A binder for this site on an antibiotic biosynthesis monooxygenase from a Deltaproteobacteria bacterium faces a mixed chemical problem. Helix, strand and loop together present greasy side chains, charges and exposed backbone, and any polar group the binder covers needs a replacement for the water it loses. The structures and outcomes described here come from a structural model, so they are plausible predictions that no experiment has verified.

The target sequence is: MALTKIIIERKIKPGMENEFKRLMQEVLSRAVHSDGFISGETLQSVDDPTLYVTISQWKDISFWNDWVNSTERKKRQEEYERILSEPTRILALRYE

The starting design, an 85-residue helical minibinder, is: QSADRQWRYLAQILFQFARNLRQMLRNSASDAYRSEVDRLRAEVESILSDPSLSPEEKMEKLFDVHDKFRELYRRILEEEDERAD

Structure prediction before any mutation:
């Protein structure tokens, strides 16, 4: 078992901030029920108000893979794609 | 991965989780939720300082505390959702 940190960068189309906040709340409320989820937060970039970064912690990378590949999570990703100005970037990191 | 380093990372994650929950609760009138966050944080500190616990025992107990943080977080999110933006 190796604790895992996930960093997700999303750049939102101008004017879509309220829809983004609603989607993030829905995703977060479901992620807290996922096996291996520890914590998560979303922060807005100081220099680019359309850039949001979600940081989450998982018991192991396998739990993240199960979550990110779930039917529900894939559906939410499609909803995000409609309001993003560029593709989502995900970085998976292991606590060394 | 060393078990000695993993429980230290988990403790750091739980302390940050407690800070984030306190931030979410700054605009709330609920003293009960704030008190529960503080109690759970103190439980993390007690686990860290207990010399009788092996690294594996610390990990197990820290995950038990995380289950309590997760339940509290879920309740806070439900109340935030009901209040709207």
């Amino acid at each position: 078992m190796a604790l895992t940190k996930i960093i997700i960068e999303r750049k939102i189309k101008p004017g879509m901030e309220n829809e983004f906040k609603r989607l993030m709340q829905e995703v977060l409320s479901r992620a807290v029920h996922s096996d291996g989820f520890i914590s998560g937060e979303t922060l807005q970039s100081v220099d680019d108000p359309t850039l949001y970064v979600t940081i989450s912690q998982w018991k192991d990378i396998s739990f993240w893979n199960d979550w990110v590949n779930s039917t529900e999570r894939k559906k939410r990703q499609e909803e995000y794609e409609r309001i993003l100005s560029e593709p989502t970037r995900i970085l998976a990191l292991r606590y060394e | 991965q060393s078990a000695d380093r993993q429980w230290r990372y988990l403790a750091q994650i739980l302390f940050q989780f407690a800070r984030n929950l306190r931030q979410m609760l700054r605009n709330s009138a609920s003293d009960a939720y704030r008190s529960e966050v503080d109690r759970l944080r103190a439980e993390v500190e007690s686990i860290l300082s207990d010399p009788s616990l092996s690294p594996e025992e610390k990990m197990e107990k820290l995950f038990d505390v995380h289950d309590k943080f997760r339940e509290l977080y879920r309740r806070i999110l439900e109340e935030e959702d009901e209040r709207a933006d």

Each round makes substitutions in the binder and compares the variant with the parent sequence, meaning the best design up to that point.

## Round 1

Q: Does predicted binding survive asparagine 20 to histidine plus phenylalanine 63 to arginine?

A: No, it weakens. In the parent sequence, Asn20 on helix 1 hydrogen-bonds to target Glu41, and Phe63 on helix 3 rests against target Met1 and Lys59. The variant cannot be placed reliably on the target. Arginine beside a lysine may be repelled, but either substitution could be responsible, and both are dropped.

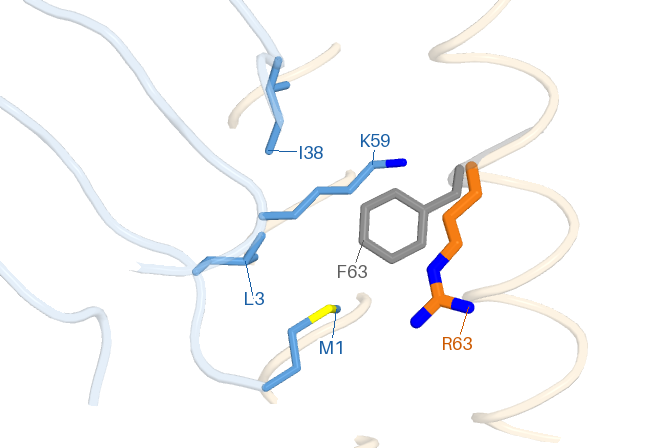
Phenylalanine 63 to arginine near target Met1, Leu3, Ile38 and Lys59, with the old side chain gray, the new one orange and target residues blue. Only one of the repeated predictions is pictured each time, with dashes for its possible hydrogen bonds; the text follows the consensus of the predictions, so the two can differ.

## Round 2

Q: Is the tyrosine 9 to alanine variant predicted to hold the target more tightly?

A: Seemingly not; its grip loosens. Tyr9 on helix 1 lies against target Tyr95 and Glu96 and hydrogen-bonds to the latter's backbone. With alanine, no dependable binding position emerges, probably because a methyl group replaces neither the ring's surface nor its hydroxyl. Tyr9 stays.

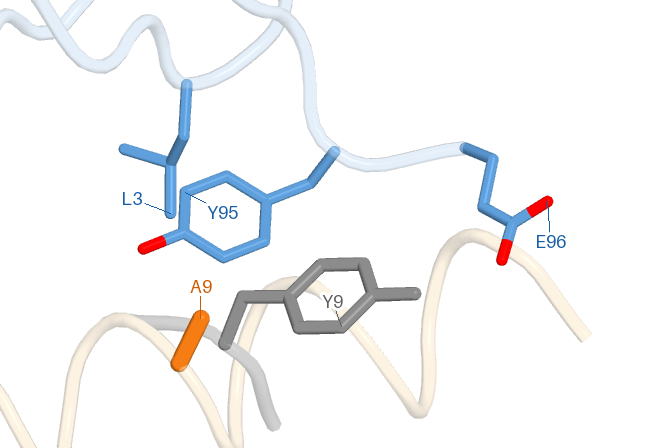
Tyrosine 9 to alanine near target Leu3, Tyr95 and Glu96.

## Round 3

Q: Is the serine 35 to alanine variant a stronger or weaker predicted binder than the parent sequence?

A: Neither; it is about on par. Position 35 is on helix 2, where neither side chain makes lasting contact with the target. Serine is retained.

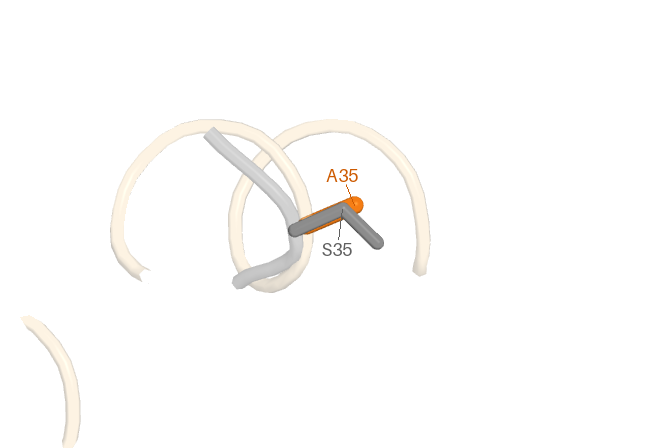
Serine 35 to alanine, with no target residue close enough to draw.

## Round 4

Q: Does modelled binding come through serine 2 to phenylalanine plus asparagine 20 to glutamine intact?

A: Yes, and it improves greatly. Ser2, at the start of helix 1, has no stable partner, whereas Phe2 leans on target Ala2. Gln20 trades the hydrogen bond to target Glu41 for one to the backbone of target Gly40, while still lying against Glu41. Binder Arg5 also settles against target Glu96.

Added nonpolar surface and a longer-reaching amide may both help, though their shares cannot be separated. This variant becomes the parent sequence.

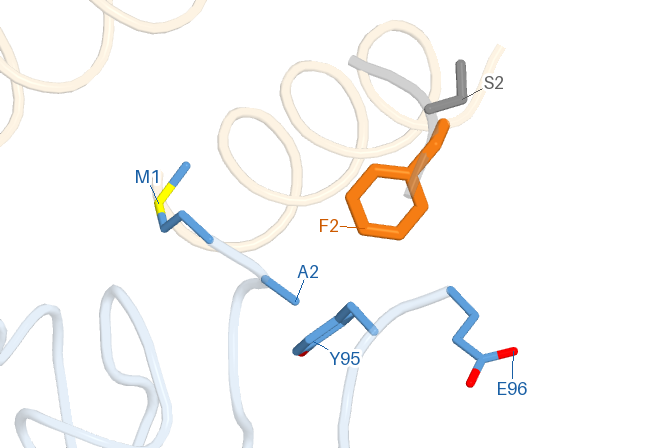
Serine 2 to phenylalanine near target Met1, Ala2, Tyr95 and Glu96.

## Round 5

Q: With glutamine 23 to arginine and arginine 74 to lysine, is the binder expected to hold on more tightly?

A: Seemingly yes. On helix 1, Gln23 has no consistent contact, but Arg23 forms a salt bridge with target Glu41. On helix 3, Arg74 touches target His33, while Lys74 touches target Val32 as well. Charge pairing and a closer fit are both plausible causes, and the pair joins the parent sequence.

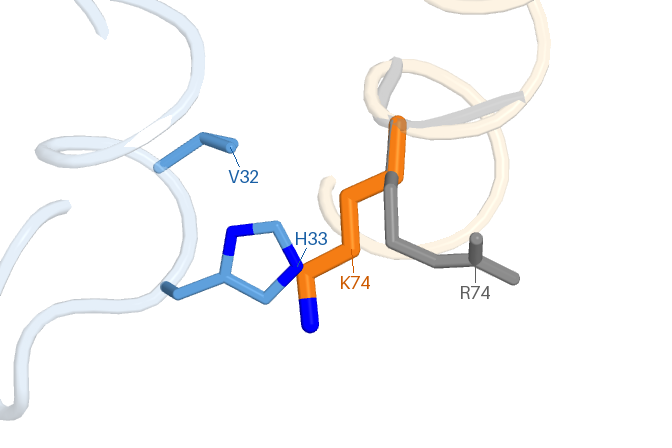
Arginine 74 to lysine near target Val32 and His33.

## Round 6

Q: Do lysine 74 to tyrosine and leucine 77 to asparagine make a stronger or weaker predicted binder?

A: Much weaker. Tyr74 keeps lysine's contacts with target Val32 and His33 and adds a hydrogen bond to the Val32 backbone. Further along helix 3, however, Asn77 gives up leucine's contact with target Leu28. Binder Gln20, His66 and Arg70 also lose interactions, suggesting a wider shift that one new bond cannot offset. Neither substitution is kept.

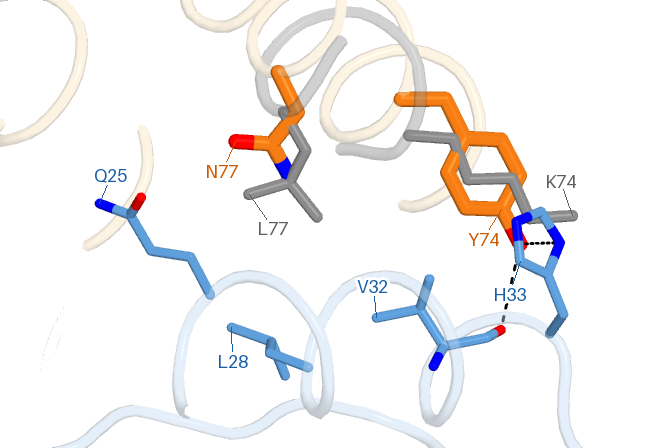
Lysine 74 to tyrosine and leucine 77 to asparagine near target Gln25, Leu28, Val32 and His33.

## Round 7

Q: Does computed binding withstand lysine 74 to glutamine plus leucine 77 to glutamate?

A: No, it weakens sharply. Gln74 hydrogen-bonds to target His33 but leaves target Val32. Glu77 bonds to target Gln25 and Ser29 but leaves target Leu28. Binder Gln20, Arg70 and Tyr73 lose contacts too. Hydrogen bonds that water could equally supply may be a poor exchange for nonpolar packing. The parent sequence stands.

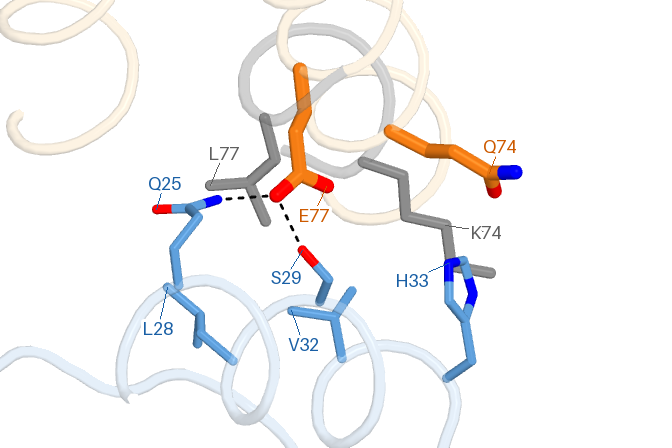
Leucine 77 to glutamate and lysine 74 to glutamine near target Gln25, Leu28, Ser29, Val32 and His33.

## Round 8

Q: Does the arginine 70 to lysine variant grip the target more tightly in the model?

A: Seemingly not; its grip stays similar. Arg70 on helix 3 touches target Val32 and bonds to the backbone of target Ser34. Lysine bonds to the backbone at target Val32, Ser34 and Phe37, although binder Phe2 slips off target Ala2. Either long, positive side chain appears to suit these backbone carbonyls. Arginine remains.

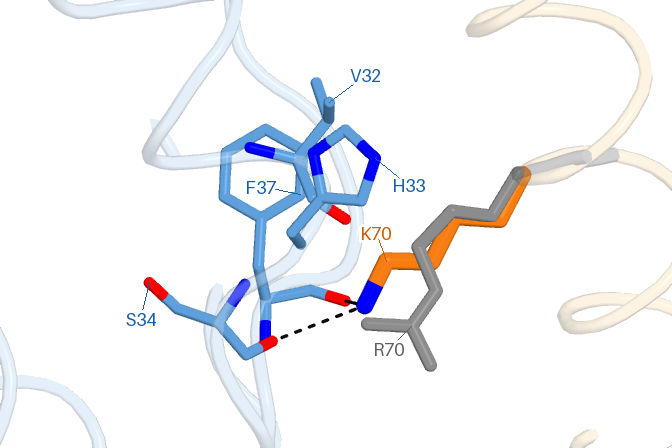
Arginine 70 to lysine near target Val32, His33, Ser34 and Phe37.

## Round 9

Q: Is the methionine 24 to arginine variant expected to bind more strongly or more weakly than the parent sequence?

A: Neither; the two are about level. Met24 on helix 1 has no regular target contact. Arg24 hydrogen-bonds to target Gln25, as do binder Glu80 and Asp81, and Asp81 also reaches target Ser29. These bonds may merely replace bonds to water, and the substitution is not adopted.

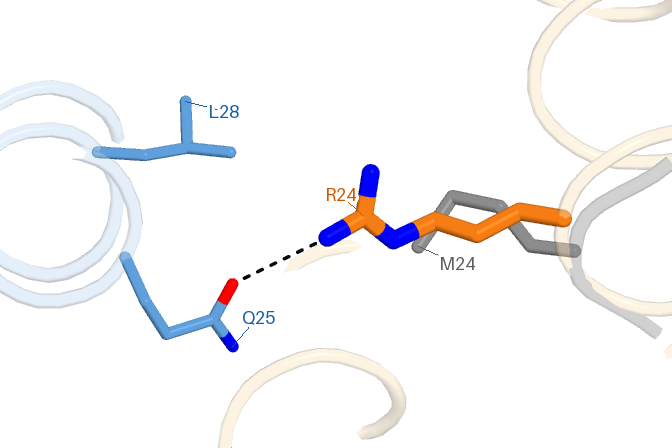
Methionine 24 to arginine near target Gln25 and Leu28.

## Round 10

Q: Does predicted binding stay intact after leucine 10 to valine and arginine 70 to glutamine?

A: No, it falls a long way. Leu10 on helix 1 grazes target Leu3 and Ile38, while Val10 sits against Leu3 alone. Gln70 bonds to the backbone of target Val32 instead of Ser34, and binder Phe2, Gln6 and His66 each lose an interaction. The lost charge, the shorter branched side chain, or both could be the cause. Both are discarded.

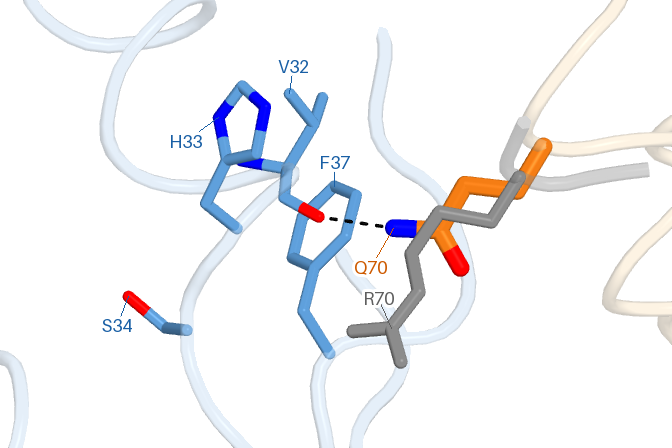
Arginine 70 to glutamine near target Val32, His33, Ser34 and Phe37.

## Round 11

Q: Is the tyrosine 73 to asparagine variant modelled as holding on more tightly?

A: Seemingly not; its hold slackens. Tyr73 on helix 3 covers target Leu28, Val32 and Phe37 and bonds to the backbone of target Gly40. Asn73 only brushes Val32. A small polar group probably leaves this greasy patch poorly covered, and tyrosine stays.

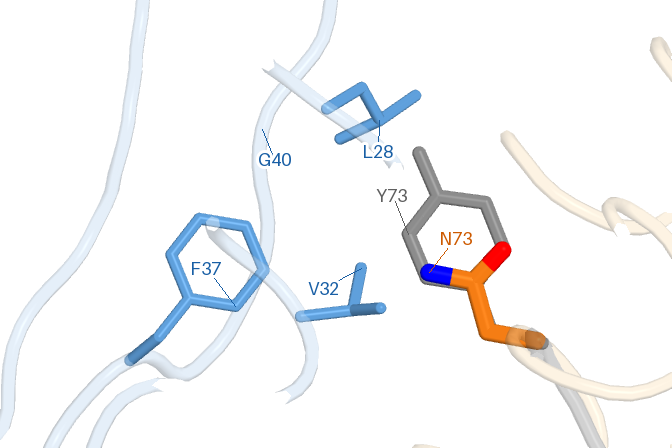
Tyrosine 73 to asparagine near target Leu28, Val32, Phe37 and Gly40.

## Round 12

Q: With leucine 10 to isoleucine and leucine 14 to serine, is the binder predicted to be stronger or weaker?

A: Far weaker. Ile10 settles against target Leu3 but loses leucine's light touch on target Ile38. One turn along helix 1, Ser14 loses a similar touch. Backbone bonds from binder Gln6 to target Tyr95 and from binder His66 to target Phe37 disappear, as in round 10. The leucines may help set the helices in position, though neither is tested alone. Both remain.

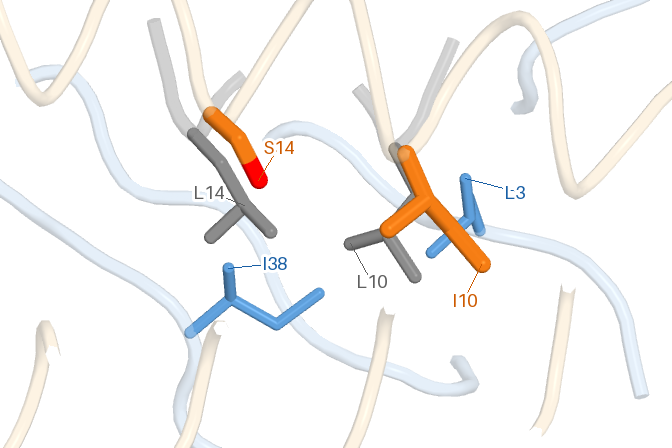
Leucine 10 to isoleucine and leucine 14 to serine near target Leu3 and Ile38.

## Round 13

Q: Does modelled binding survive histidine 66 to arginine together with leucine 77 to phenylalanine?

A: No, it weakens greatly. His66 on helix 3 lies against target Ile38 and bonds to the backbone of both Phe37 and Ile38. Arg66 loses the Ile38 bond and brings positive charge close to target Lys59. Phe77 meets target Gln25 and Ser29 in place of Leu28. Repulsion and misplaced bulk are both possible explanations, and neither substitution is carried forward.

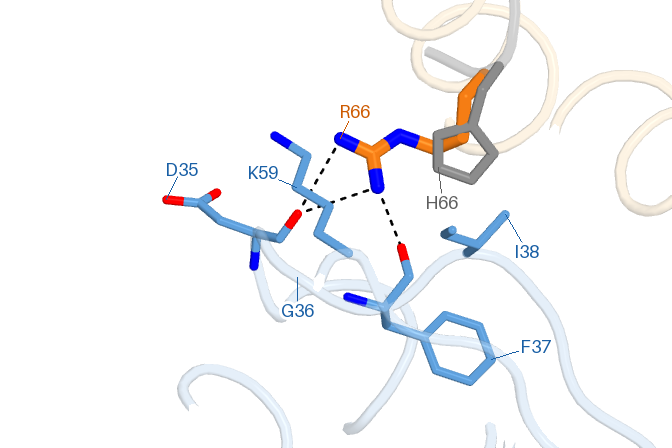
Histidine 66 to arginine near target Asp35, Gly36, Phe37, Ile38 and Lys59.

## Round 14

Q: Does the tyrosine 73 to leucine variant have a tighter predicted hold?

A: Seemingly not; it holds about as well. Of tyrosine's partners, Leu73 keeps only target Val32, while binder Leu77 gains contact with target Ser29 and binder Glu80 bonds to target Gln25. Set beside round 11, this suggests that nonpolar bulk matters more here than the ring or its hydroxyl. The parent sequence keeps tyrosine.

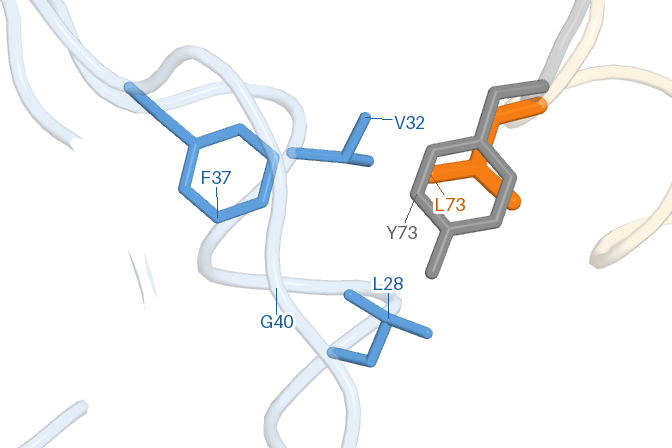
Tyrosine 73 to leucine near target Leu28, Val32, Phe37 and Gly40.

## Round 15

Q: Is the isoleucine 13 to lysine variant a stronger or weaker binder in the model?

A: Weaker, by a wide margin. Ile13 on helix 1 nestles against target Gln57 and Tyr95, and with lysine the model finds no convincing docked arrangement. Burying a charge in a space suited to a compact hydrocarbon is probably costly. Isoleucine stays.

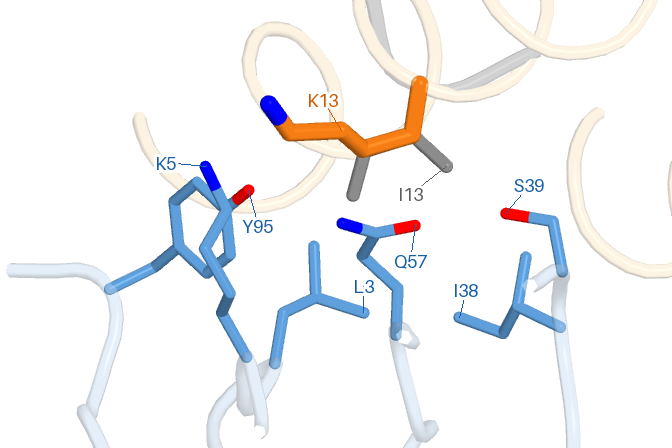
Isoleucine 13 to lysine, laid onto the parent's pose near target Leu3, Lys5, Ile38, Ser39, Gln57 and Tyr95.

## Round 16

Q: Does computed binding remain intact with isoleucine 13 to phenylalanine?

A: No, it drops steeply. Phe13 keeps isoleucine's contacts with target Gln57 and Tyr95 and adds target Leu3 and Ile38. Yet binder Tyr9 stops packing against target Glu96, and binder Tyr73 loses target Phe37 and Gly40. The larger ring may prop the surfaces apart, so size appears to matter as well as greasiness. The substitution is dropped.

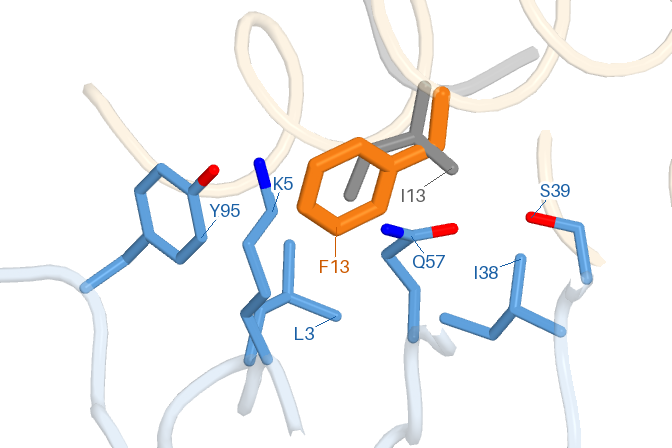
Isoleucine 13 to phenylalanine near target Leu3, Lys5, Ile38, Ser39, Gln57 and Tyr95.

## Round 17

Q: Are glutamine 6 to tyrosine and isoleucine 13 to aspartate predicted to tighten the binder's grip?

A: Seemingly not; it loosens drastically. Gln6 on helix 1 bonds to the backbone of target Leu3 and Tyr95, and Ile13 packs beside target Gln57 and Tyr95. The variant has no trustworthy bound position. Tyrosine lacks the bridging amide and aspartate would probably bury a charge, so either could be at fault. The parent sequence is unchanged.

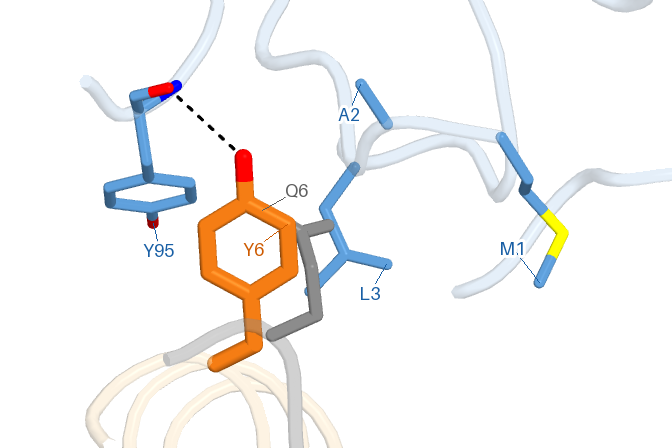
Glutamine 6 to tyrosine near target Met1, Ala2, Leu3 and Tyr95.

## Round 18

Q: Is the histidine 66 to asparagine variant a stronger or weaker predicted binder than the parent sequence?

A: Stronger. Asn66 keeps histidine's packing and backbone bond at target Ile38, but not the bond to target Phe37. Binder Phe63 gains contact with target Leu3, while binder Tyr73 loses target Phe37. A smaller, neutral side chain may sit more comfortably here, though the contacts alone do not explain the gain. The substitution is kept.

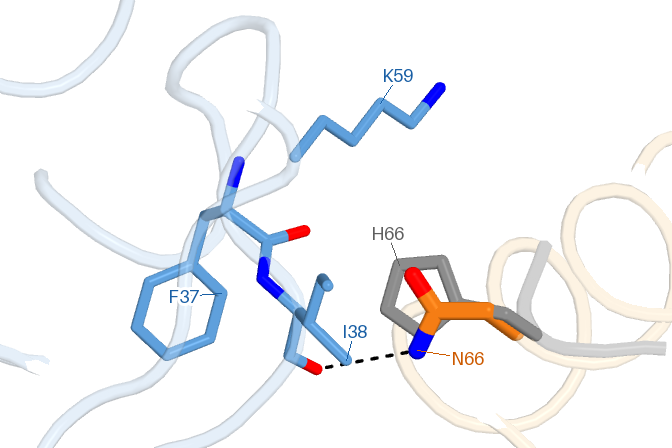
Histidine 66 to asparagine near target Phe37, Ile38 and Lys59.

## What this target wants

The best design overall is the round 18 variant, predicted to bind far better than the starting design, with a confidently modelled interface. It carries serine 2 to phenylalanine, asparagine 20 to glutamine, glutamine 23 to arginine, histidine 66 to asparagine and arginine 74 to lysine.

Its sequence is: QFADRQWRYLAQILFQFARQLRRMLRNSASDAYRSEVDRLRAEVESILSDPSLSPEEKMEKLFDVNDKFRELYKRILEEEDERAD

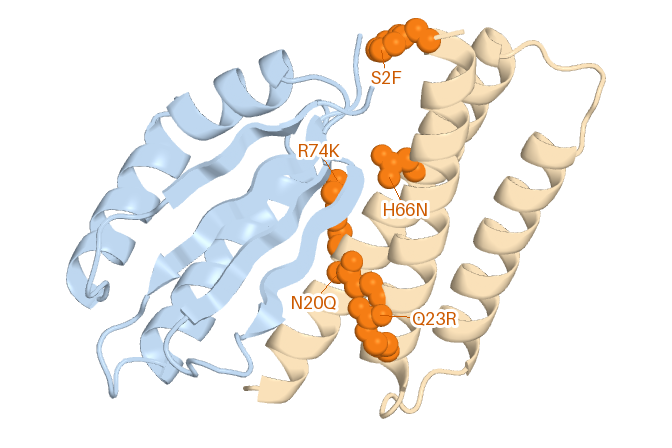
The whole final complex, with the target pale blue, the binder pale orange and side chains that differ from the start shown as orange spheres.

On binder helix 1, the predictions favor tyrosine at 9 against target Tyr95 and Glu96, and a compact nonpolar isoleucine at 13. Favored designs also have phenylalanine at 2, leucines at 10 and 14, glutamines at 6 and 20 bonding to target backbone, and arginine at 23 pairing with target Glu41, although these positions are only tested in pairs.

On binder helix 3, the predictions favor a small amide at 66 beside target Ile38, arginine or lysine at 70 facing backbone carbonyls, and tyrosine or leucine at 73 over target Val32. Paired rounds also support phenylalanine at 63, lysine at 74 and leucine at 77 against target Leu28.

The predictions argue against charge or extra bulk at binder position 13, cutting back Tyr9, and a small polar residue at 73. Less certainly, they discourage positive charge near target Lys59 and trading nonpolar contacts for hydrogen bonds around target Gln25 and Ser29. They favor side chains that fit without disturbing their neighbors over those that simply add contacts.